Reading a minibinder interface on a marR-type domain protein, mutation by mutation

The target is an HTH marR-type domain-containing protein from Glutamicibacter, and the sequence shown may be one domain of it.

Target sequence: MVITGRIRYLAQAIQAGSDEVLAQQGLTRADFDILSVLVRSGRALSPTEITVQSLISAPGTTKRIKKLESDGLVNRILNPNDKRGYLIEPTNHALEIFQPVVESISDYERTLLGKLEPRDVIQLTESLRAFVSAVRESKTESD

Starting binder, a 93-residue minibinder: DDDELFDDLFDIFQDIKIYLMFLERLLKEEDDEESEEIKEELKEKVEEDMKDAKELMKEYAKKHDGFYAKRYFKKEYKEVKKSFKEFKEAEKQ

Co-folded model of the target and the binder:
Amino acid sequence: MVITGRIRYLAQAIQAGSDEVLAQQGLTRADFDILSVLVRSGRALSPTEITVQSLISAPGTTKRIKKLESDGLVNRILNPNDKRGYLIEPTNHALEIFQPVVESISDYERTLLGKLEPRDVIQLTESLRAFVSAVRESKTESD
Amino acid sequence: DDDELFDDLFDIFQDIKIYLMFLERLLKEEDDEESEEIKEELKEKVEEDMKDAKELMKEYAKKHDGFYAKRYFKKEYKEVKKSFKEFKEAEKQ
């Protein structure tokens, strides 16, 4: 089994487990991804900007925004640059729950890594950082 | 890139938390030569990553007006600093 096949397997397995953690918090992966994009950006975003940054379809984004608004996690505000549109911002409630949700997912991930010996985790961390850097470097060289 | 800075900061804090988890476990075990070597290596990684995280937080603040993400990482830094201090105090017995 090649290294990249192991990485794909782990990503899928870890995502499946973290999706269950999100479900226990009342969130789908898509809901969490939208909240993450909003927190990361630090400004109100249009539905188009959210779609592009979250890799969710445009109809999926609209559906999730409505659910999040209904749950009190986002607000719609007027788009000053487009009278026909709106911007989305997180509520204070969303900001208060975001970190505990992220920590619950991170705790799950740490329990998996905790099955390894400490030296193996140190070596894995170093190797993965190097690999990520190499992949990023190949993207900038194409420009 | 804005996304890369956020991801790098998030990852560094998760790495620190993993190292702290192992330090806490090693504190509960009998001390031996191998255990002490691993503890010292983990402490060095925590110190190095906390320094790198603080530098990246300054860089992030220059590039972003994002109040929410800055508050998130400030809280993360405070928490890992507190945990590491508690570990060092417990190690002294």
């Amino acid at each position: 089994m090649v290294i990249t096949g192991r990485i794909r397997y782990l990503a899928q397995a870890i995502q499946a487990g973290s999706d269950e953690v999100l479900a226990q918090q009342g969130l789908t992966r898509a809901d969490f991804d939208i909240l993450s994009v909003l927190v990361r950006s630090g400004r109100a975003l249009s539905p188009t900007e959210i779609t592009v940054q979250s890799l969710i379809s445009a109809p999926g984004t609209t559906k999730r925004i409505k659910k999040l608004e209904s749950d009190g996690l986002v607000n719609r505000i007027l788009n000053p640059n487009d009278k026909r549109g709106y911007l989305i911002e997180p509520t204070n409630h969303a900001l208060e729950i975001f970190q505990p949700v992220v920590e619950s997912i991170s705790d799950y991930e740490r329990t998996l890594l905790g099955k390894l010996e400490p030296r193996d985790v140190i070596q894995l961390t170093e190797s993965l950082r190097a690999f990520v850097s190499a992949v990023r470097e190949s993207k900038t060289e194409s420009d | 890139d804005d996304d890369e800075l956020f991801d790098d900061l998030f990852d560094i804090f998760q790495d620190i938390k993993i190292y702290l988890m192992f330090l806490e476990r090693l504190l509960k075990e009998e001390d031996d030569e191998e255990s002490e070597e691993i503890k010292e290596e983990l402490k060095e990684k925590v110190e190095e990553d906390m320094k790198d995280a603080k530098e990246l937080m300054k860089e992030y603040a220059k590039k972003h007006d994002g109040f929410y993400a800055k508050r998130y990482f400030k809280k993360e830094y405070k928490e890992v600093k507190k945990s590491f201090k508690e570990f060092k105090e417990a190690e002294k017995q």

The structures here are computed, and so is every verdict on whether a mutation strengthens, weakens or leaves binding alone; nothing was measured.

1. The starting design is the first baseline, and the first candidate carries Y19R, F22Y and E37A. When introduced into this binder together, they are predicted to impair binding to the target severely, so the baseline stays. Tyr19, on helix 1, lies lightly against the target's Ile122 and Thr125; Arg19 instead comes near the target's Arg129. Phe22, further along the helix, packs on the target's Gly114, Pro118 and Val121. Tyr22 keeps the last two and hydrogen-bonds to the backbone of Leu113. On helix 2, Ala37 gives up Glu37's salt bridge with the target's Arg119. Two like charges, Arg19 and Arg129, probably repel, though the three mutations can't be separated.

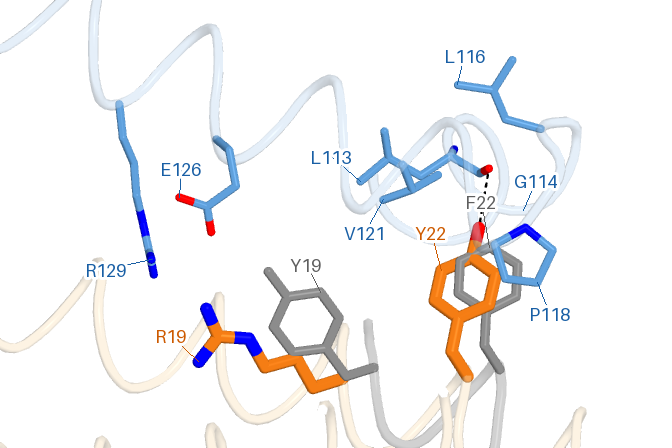
Binder mutations F22Y and Y19R near target residues Leu113, Pro118, Val121 and Arg129, with the old side chains gray, the new ones orange and the target's residues blue. In every panel, a dashed line is a polar contact in that particular model; the discussion ignores those that don't recur across predictions.

2. The next candidate combines Q14N, F22I and R25H, all on helix 1. The binder with these mutations is expected to bind the target about as avidly as the baseline, which is kept. Gln14 hydrogen-bonds to the target's Ser106 and Arg110, while the shorter Asn14 only grazes Ser106. Arg25 hydrogen-bonds to the backbone of the target's Gly114, and His25 makes no lasting contact. Ile22 still packs on the target's Pro118 and Val121. Isoleucine is as greasy as those neighbors, which may be why this swap is tolerated.

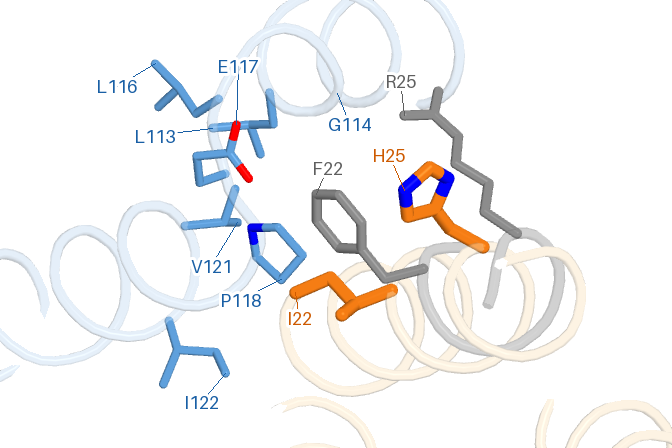
Binder mutations F22I and R25H near target residues Gly114, Pro118 and Val121.

3. Here the mutations are D3N in the loop before helix 1, and D7K and I18V on the helix. With them in place, the modelled binder appears to match the baseline, which carries on unchanged. Asn3 gains a hydrogen bond to the target's Arg40, a residue Asp3 only brushes. Asp7 has a salt bridge with that same arginine, and Lys7 has no steady contact. Val18 packs on the target's Arg110 and Leu113 just as Ile18 does. Valine is only slightly smaller and equally nonpolar, so it probably fills much the same role.

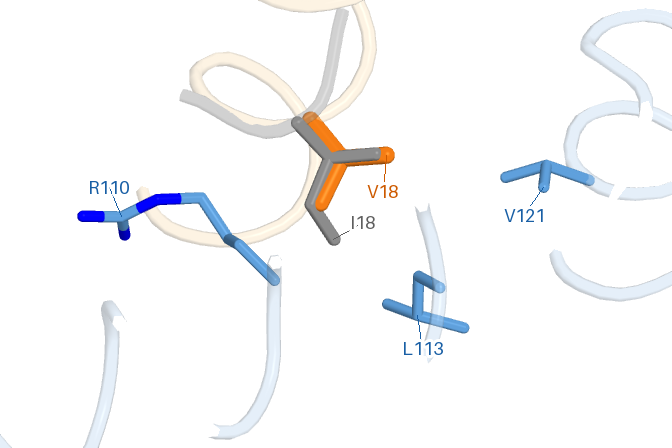
Binder mutation I18V near target residues Arg110, Leu113 and Val121.

4. The binder is changed by Q14E and F22H on helix 1 and K75N on helix 3. What follows for predicted binding is impairment, and the baseline stands. Glu14 keeps the hydrogen bond to the target's Ser106 and forms a salt bridge with Arg110. His22 retains Pro118 and Val121 but loses Phe22's packing on Gly114. Asn75 is too short to do more than graze the target's Gln99, on which Lys75 packs. The likeliest weak point is His22, a polar ring placed against nonpolar residues, but K75N could contribute.

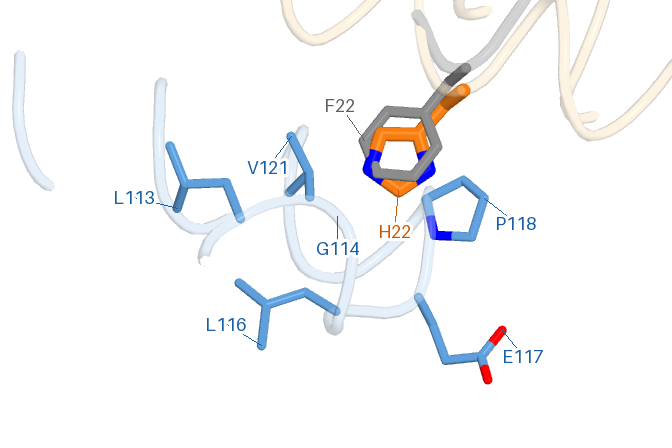
Binder mutation F22H near target residues Gly114, Pro118 and Val121.

5. This candidate brings D7H and R25L on helix 1 together with L42K on helix 2. When introduced into this binder, the trio is predicted to impair binding to the target severely, and the baseline is retained. In the baseline, Asp7 pairs with the target's Arg40, Arg25 hydrogen-bonds to the backbone of Gly114, and Leu42 packs on Ile122. The model can't place the mutated binder reliably, so the new contacts can't be read. One plausible cause is Lys42, which would set a charge where a nonpolar leucine met a nonpolar isoleucine.

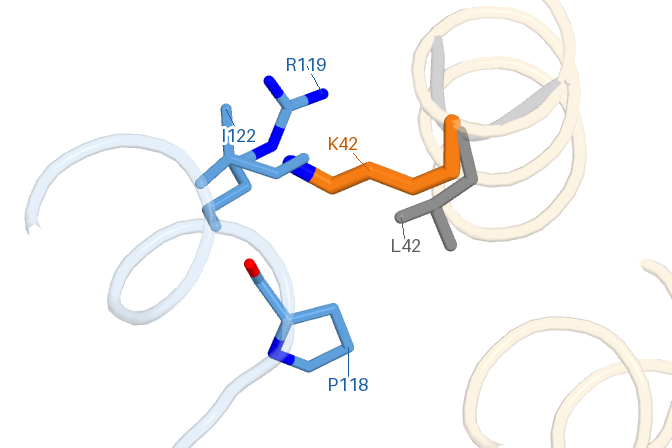
Binder mutation L42K, laid onto the earlier design's pose, near target residues Pro118, Arg119 and Ile122.

6. Now F10D and F22W on helix 1 are joined by E37Y on helix 2. The binder with these three should, by prediction, bind the target far less avidly than the baseline, so none is carried forward. Phe10 normally packs on the target's Val102, Phe22 on Gly114, Pro118 and Val121, and Glu37 forms a salt bridge with Arg119. No dependable placement exists for the mutant, which leaves its contacts unknown. Asp10 would put a negative charge where an aromatic ring met valine, a likely penalty, but this set says little about tryptophan at position 22 by itself.

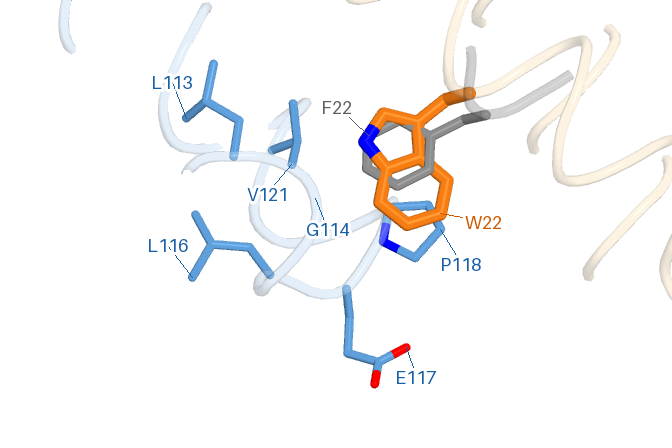
Binder mutation F22W near target residues Gly114, Pro118 and Val121.

7. R25K on helix 1 is tried with G66A, in the loop before helix 3, and A69L, near the start of that helix. With these in place, the binder appears to match the baseline in predicted binding, and the baseline remains. Lys25 keeps Arg25's hydrogen bond to the backbone of the target's Gly114, and Ala66 grazes Gly42 as Gly66 did. Leu69 is the visible change: it packs on the target's Val39 and Arg40, where Ala69 hardly reached Val39. The contacts don't explain why this added packing brings no predicted gain.

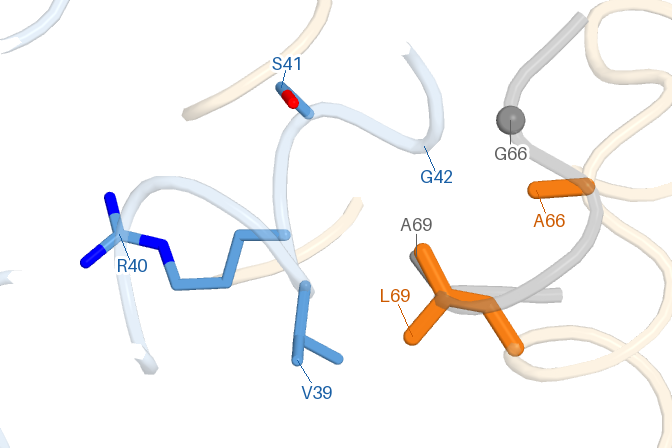
Binder mutations A69L and G66A near target residues Val39, Arg40 and Gly42.

8. The binder is changed by D3E in the first loop and by Q14E and F22H on helix 1. What follows for binding is a predicted impairment, so the baseline holds. Glu3 leaves the neighborhood of the target's Arg40 and brushes Gln53. Glu14 again pairs with Arg110 while hydrogen-bonding to Ser106, and His22 again packs on Pro118 and Val121 but not Gly114. Elsewhere, Lys17 loses its salt bridge with the target's Glu103, while Lys75 gains a hydrogen bond to Gln99. Histidine's polarity in a nonpolar spot remains a reasonable explanation, though not an isolated one.

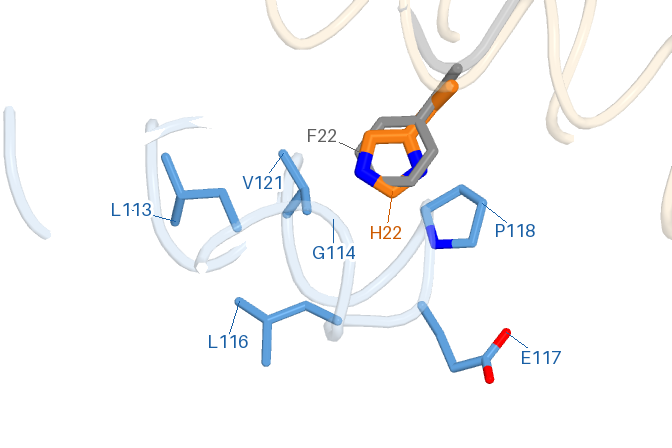
Binder mutation F22H, here alongside D3E and Q14E, near target residues Gly114, Pro118 and Val121.

9. This set is Q14E and F22Y on helix 1 with K75Q on helix 3. When introduced into this binder, it is predicted to impair binding to the target by a large margin, leaving the baseline in place. Glu14 bonds to the target's Ser106 and Arg110 but also sits near the acidic Glu103 and Glu109. Tyr22 hydrogen-bonds to the backbone of Leu113 and Leu116 and packs on Glu117, Pro118 and Val121. Gln75 still packs on Gln99. Tyrosine's added hydroxyl probably suits this mostly nonpolar site poorly, even with new hydrogen bonds.

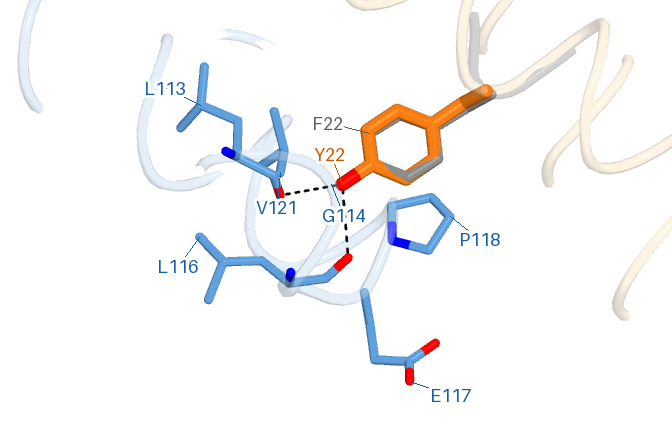
Binder mutation F22Y near target residues Leu113, Leu116, Glu117, Pro118 and Val121.

10. Three helix 1 positions change at once: Q14L, I18N and R25P. The binder with these mutations is expected to bind the target about as avidly as the baseline, which therefore stays. Leu14 gives up Gln14's hydrogen bonds and only touches the target's Ser106, and Pro25 loses the bond to the backbone of Gly114. Asn18, however, still packs on Arg110 and Leu113. Tyr19 also picks up packing on Thr125, and Glu79 a hydrogen bond to Gln99. Asparagine is polar but not bulky, so position 18 may not depend on a greasy side chain.

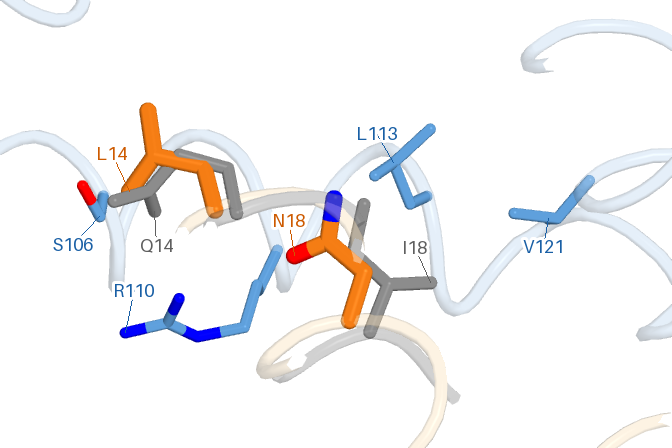
Binder mutations I18N and Q14L near target residues Ser106, Arg110 and Leu113.

11. Next come D7E and F22Y on helix 1 and E79L on helix 3. With them in place, the binder appears to underperform the baseline in predicted binding, and the baseline is kept. Glu7 preserves the salt bridge with the target's Arg40. Leu79 loses only a faint touch on Gln99. Tyr22 hydrogen-bonds to the backbone of Leu113 and Leu116 and holds Pro118 and Val121, but drops Gly114. With the other two sites so little altered, the polar hydroxyl at position 22 is the main suspect, not a proven cause.

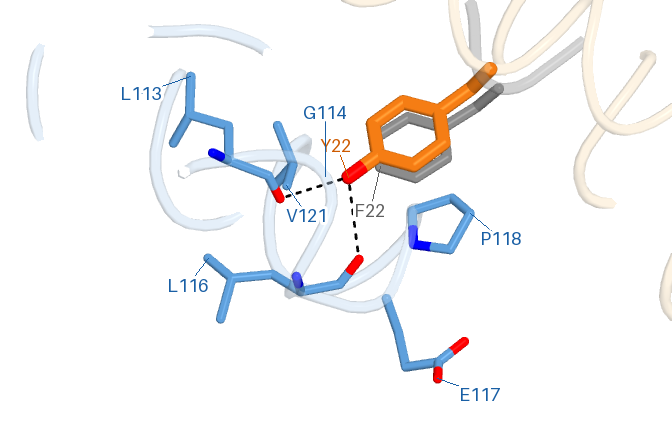
Binder mutation F22Y, here alongside D7E and E79L, near target residues Leu113, Leu116, Pro118 and Val121.

12. The binder is changed by Q14E and I18T on helix 1 and D52E on helix 2. What follows for predicted binding is enhancement, and this candidate becomes the new baseline. Glu14 keeps the hydrogen bond to the target's Ser106 and adds a salt bridge with Arg110, though it also sits near Glu103. Thr18 packs on Leu113 but no longer on Arg110. Neither Asp52 nor Glu52 has a steady contact here. The opposite charges of Glu14 and Arg110 may help, but the contacts don't settle which mutation matters.

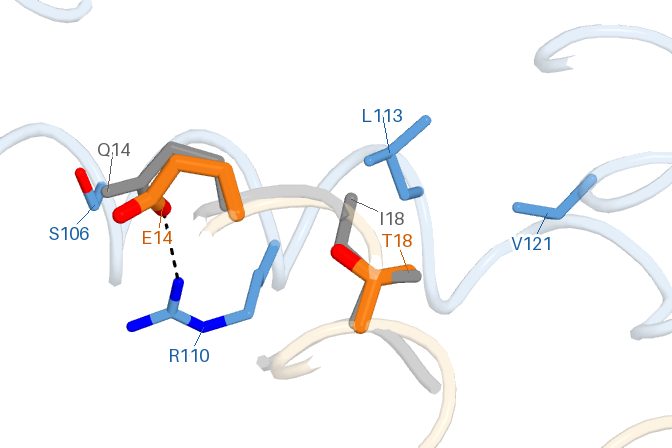
Binder mutations I18T and Q14E near target residues Ser106, Arg110 and Leu113.

13. On this new baseline, D7E, T18L and F22H are introduced along helix 1. Together they are predicted to impair binding to the target severely, so the baseline keeps Asp7, Thr18 and Phe22. Glu7 reaches both Arg40 and Arg136 of the target with salt bridges. Leu18 packs on Leu113 and also Val121. Tyr19 shifts from Ile122 to Val121 and Thr125. His22 holds Pro118 and Val121 without Gly114. More contacts don't mean a better prediction here, and histidine's polarity at position 22 is again a likely, unisolated, liability.

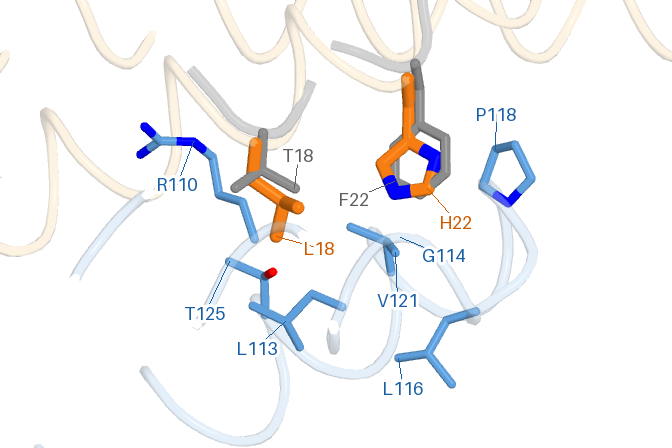
Binder mutations F22H and T18L near target residues Leu113, Gly114, Pro118 and Val121.

14. This candidate has E4Y in the first loop, with D11W and I12V on helix 1. The binder carrying them should, by prediction, bind the target more avidly than the baseline, and it takes over that role. Glu4 packs on the target's Arg136 and forms a salt bridge with it; Tyr4 keeps the packing without the charge pair. Trp11 lightly touches Val132 and Arg136, where Asp11 had no steady contact, and Val12 brushes Arg129 as Ile12 did. Elsewhere, Glu52 gains a salt bridge with Arg129, and Tyr68 a hydrogen bond to the backbone of Leu95. An aromatic ring can pack well on arginine, which may favor Tyr4, but the credit is shared.

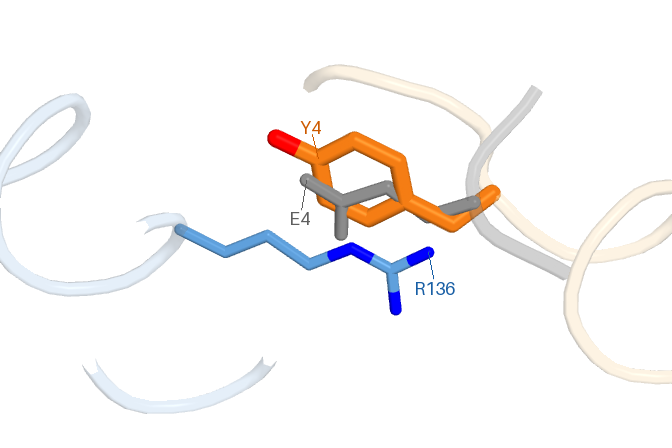
Binder mutation E4Y near target residue Arg136.

15. The mutations are Y4F in the loop and E14D and D15P on helix 1. With these in place, the binder appears to underperform the baseline in predicted binding, so all three are set aside. Phe4 still packs on the target's Arg136. Asp14 hydrogen-bonds to Ser106 but loses the salt bridge with Arg110 and sits near Glu109. Pro15 keeps Asp15's packing on Thr125 but not its salt bridge with Arg129. Losing the negative charge opposite Arg129 is a plausible reason, although the three changes remain entangled.

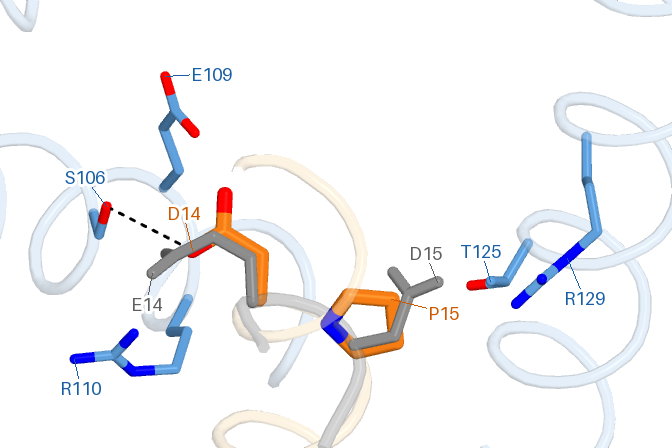
Binder mutations E14D and D15P near target residues Ser106, Glu109, Arg110, Thr125 and Arg129.

16. The binder is changed by E14Q on helix 1 and by K75N and E76Q on helix 3. What follows for predicted binding is no net effect, and the baseline is unchanged. Gln14 hydrogen-bonds to the target's Ser106 and Arg110, replacing Glu14's salt bridge with the latter. Asn75 loses the packing on Gln99, and Gln76 just touches Gln99 and Glu103 where Glu76 had a hydrogen bond to Gln99. Glutamine is uncharged yet still polar enough to bond with both partners, so a full charge at position 14 may not be essential.

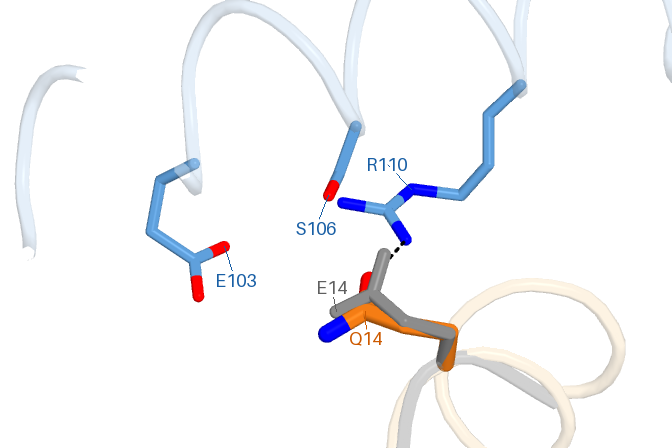
Binder mutation E14Q near target residues Glu103, Ser106 and Arg110.

17. F6K on helix 1, D49E on helix 2 and K75I on helix 3 make up this set. When introduced into this binder, they are predicted to impair binding to the target, and the baseline stands. Phe6 packs on the target's Arg40, but Lys6 has no steady contact. Glu49 keeps Asp49's salt bridge with Arg129 while coming close to the acidic Glu126. Ile75 loses the packing on Gln99. Phe10's contact with Val102 and Glu52's salt bridge with Arg129 disappear too. Lysine shares arginine's positive charge, so Lys6 is probably a poor partner for Arg40.

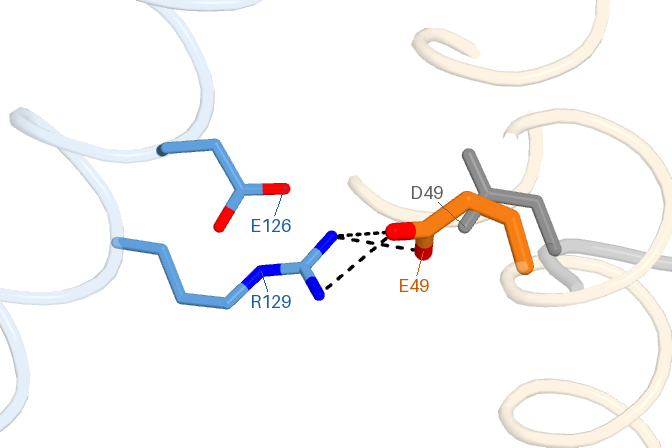
Binder mutation D49E near target residues Glu126 and Arg129.

18. W11Y and F22K on helix 1 are paired with Y68L on helix 3. The binder with these mutations is expected to bind the target less avidly than the baseline, which is retained. Tyr11 touches Arg136 but no longer Val132. Lys22 hydrogen-bonds to the backbone of the target's Leu113 and Leu116 and packs on Pro118 and Val121, without Gly114. Leu68 packs on Pro90 and Leu95, giving up Tyr68's packing on Val39 and its hydrogen bond to the backbone of Leu95. A charged lysine among nonpolar side chains is a likely cost, and Y68L may add to it.

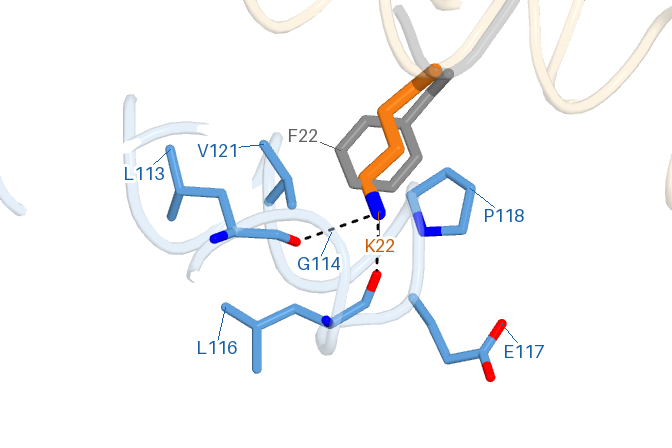
Binder mutation F22K near target residues Leu113, Leu116, Pro118 and Val121.

19. This candidate has F6W and Y19L on helix 1 and E41M on helix 2. With them in place, the binder appears to match the baseline in predicted binding, so the baseline is not replaced. Trp6 packs on the target's Val39 as well as Arg40, and Leu19 stays on Ile122 as Tyr19 did. Met41 loses Glu41's salt bridge with Arg119 but packs on both Arg119 and Ile122. Methionine's nonpolar chain suits Ile122, which may offset the missing charge pair.

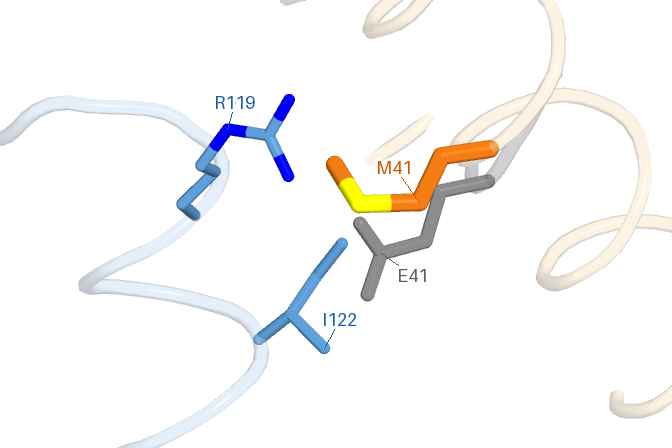
Binder mutation E41M near target residues Arg119 and Ile122.

The best design overall is the baseline set by E4Y, D11W and I12V, which also carries Q14E, I18T and D52E from the earlier gain. It is predicted to bind better than the starting design.

Final binder: DDDYLFDDLFWVFEDIKTYLMFLERLLKEEDDEESEEIKEELKEKVEEDMKEAKELMKEYAKKHDGFYAKRYFKKEYKEVKKSFKEFKEAEKQ

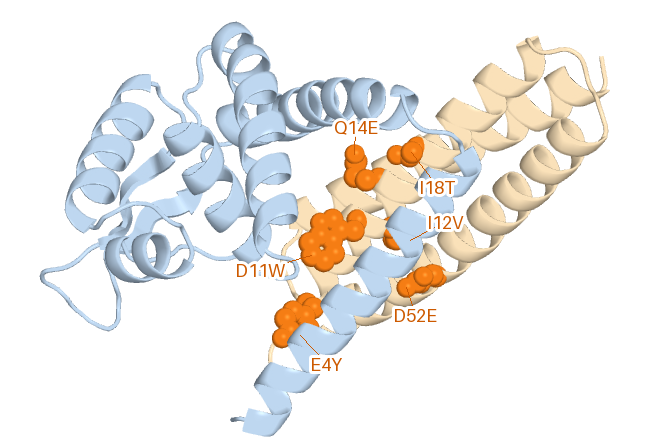
The whole final complex, with the target pale blue, the binder pale orange and the side chains that differ from the start shown as orange spheres.

What does this target want from a binder? The predictions speak most consistently at position 22, which faces Gly114, Pro118 and Val121. They favor a nonpolar side chain there: phenylalanine is kept and isoleucine is tolerated, while every set with tyrosine, histidine or lysine is predicted to do worse, even when new hydrogen bonds form. Tryptophan was seen only beside other drastic changes, so it stays an open question.

Around Ile122, the predictions favor nonpolar contact from positions 19, 41 and 42. Leucine at 19 and methionine at 41 are tolerated, whereas arginine at 19 and lysine at 42 appear in sets with large predicted losses. Position 18, facing Leu113, is more forgiving: valine, asparagine and threonine all occur in sets that hold or improve. Position 14 prefers no single side chain, since glutamate, glutamine, asparagine and leucine all occur in sets that do at least as well as their baseline.

The target's arginines invite acidic or aromatic partners. Asp15, Asp49 and Glu52 face Arg129, Tyr4 packs on Arg136, and phenylalanine or tryptophan at position 6 packs on Arg40. Lysine at position 6 is best avoided, with the caveat that it was tried only in company. Not every contact is needed, though: Asp7's salt bridge and Arg25's hydrogen bond can each be lost in sets with no predicted penalty. On helix 3, Tyr68 is worth keeping against Val39 and Leu95, while Lys75 looks more replaceable. The predictions favor protecting the nonpolar center first, then matching charges around it.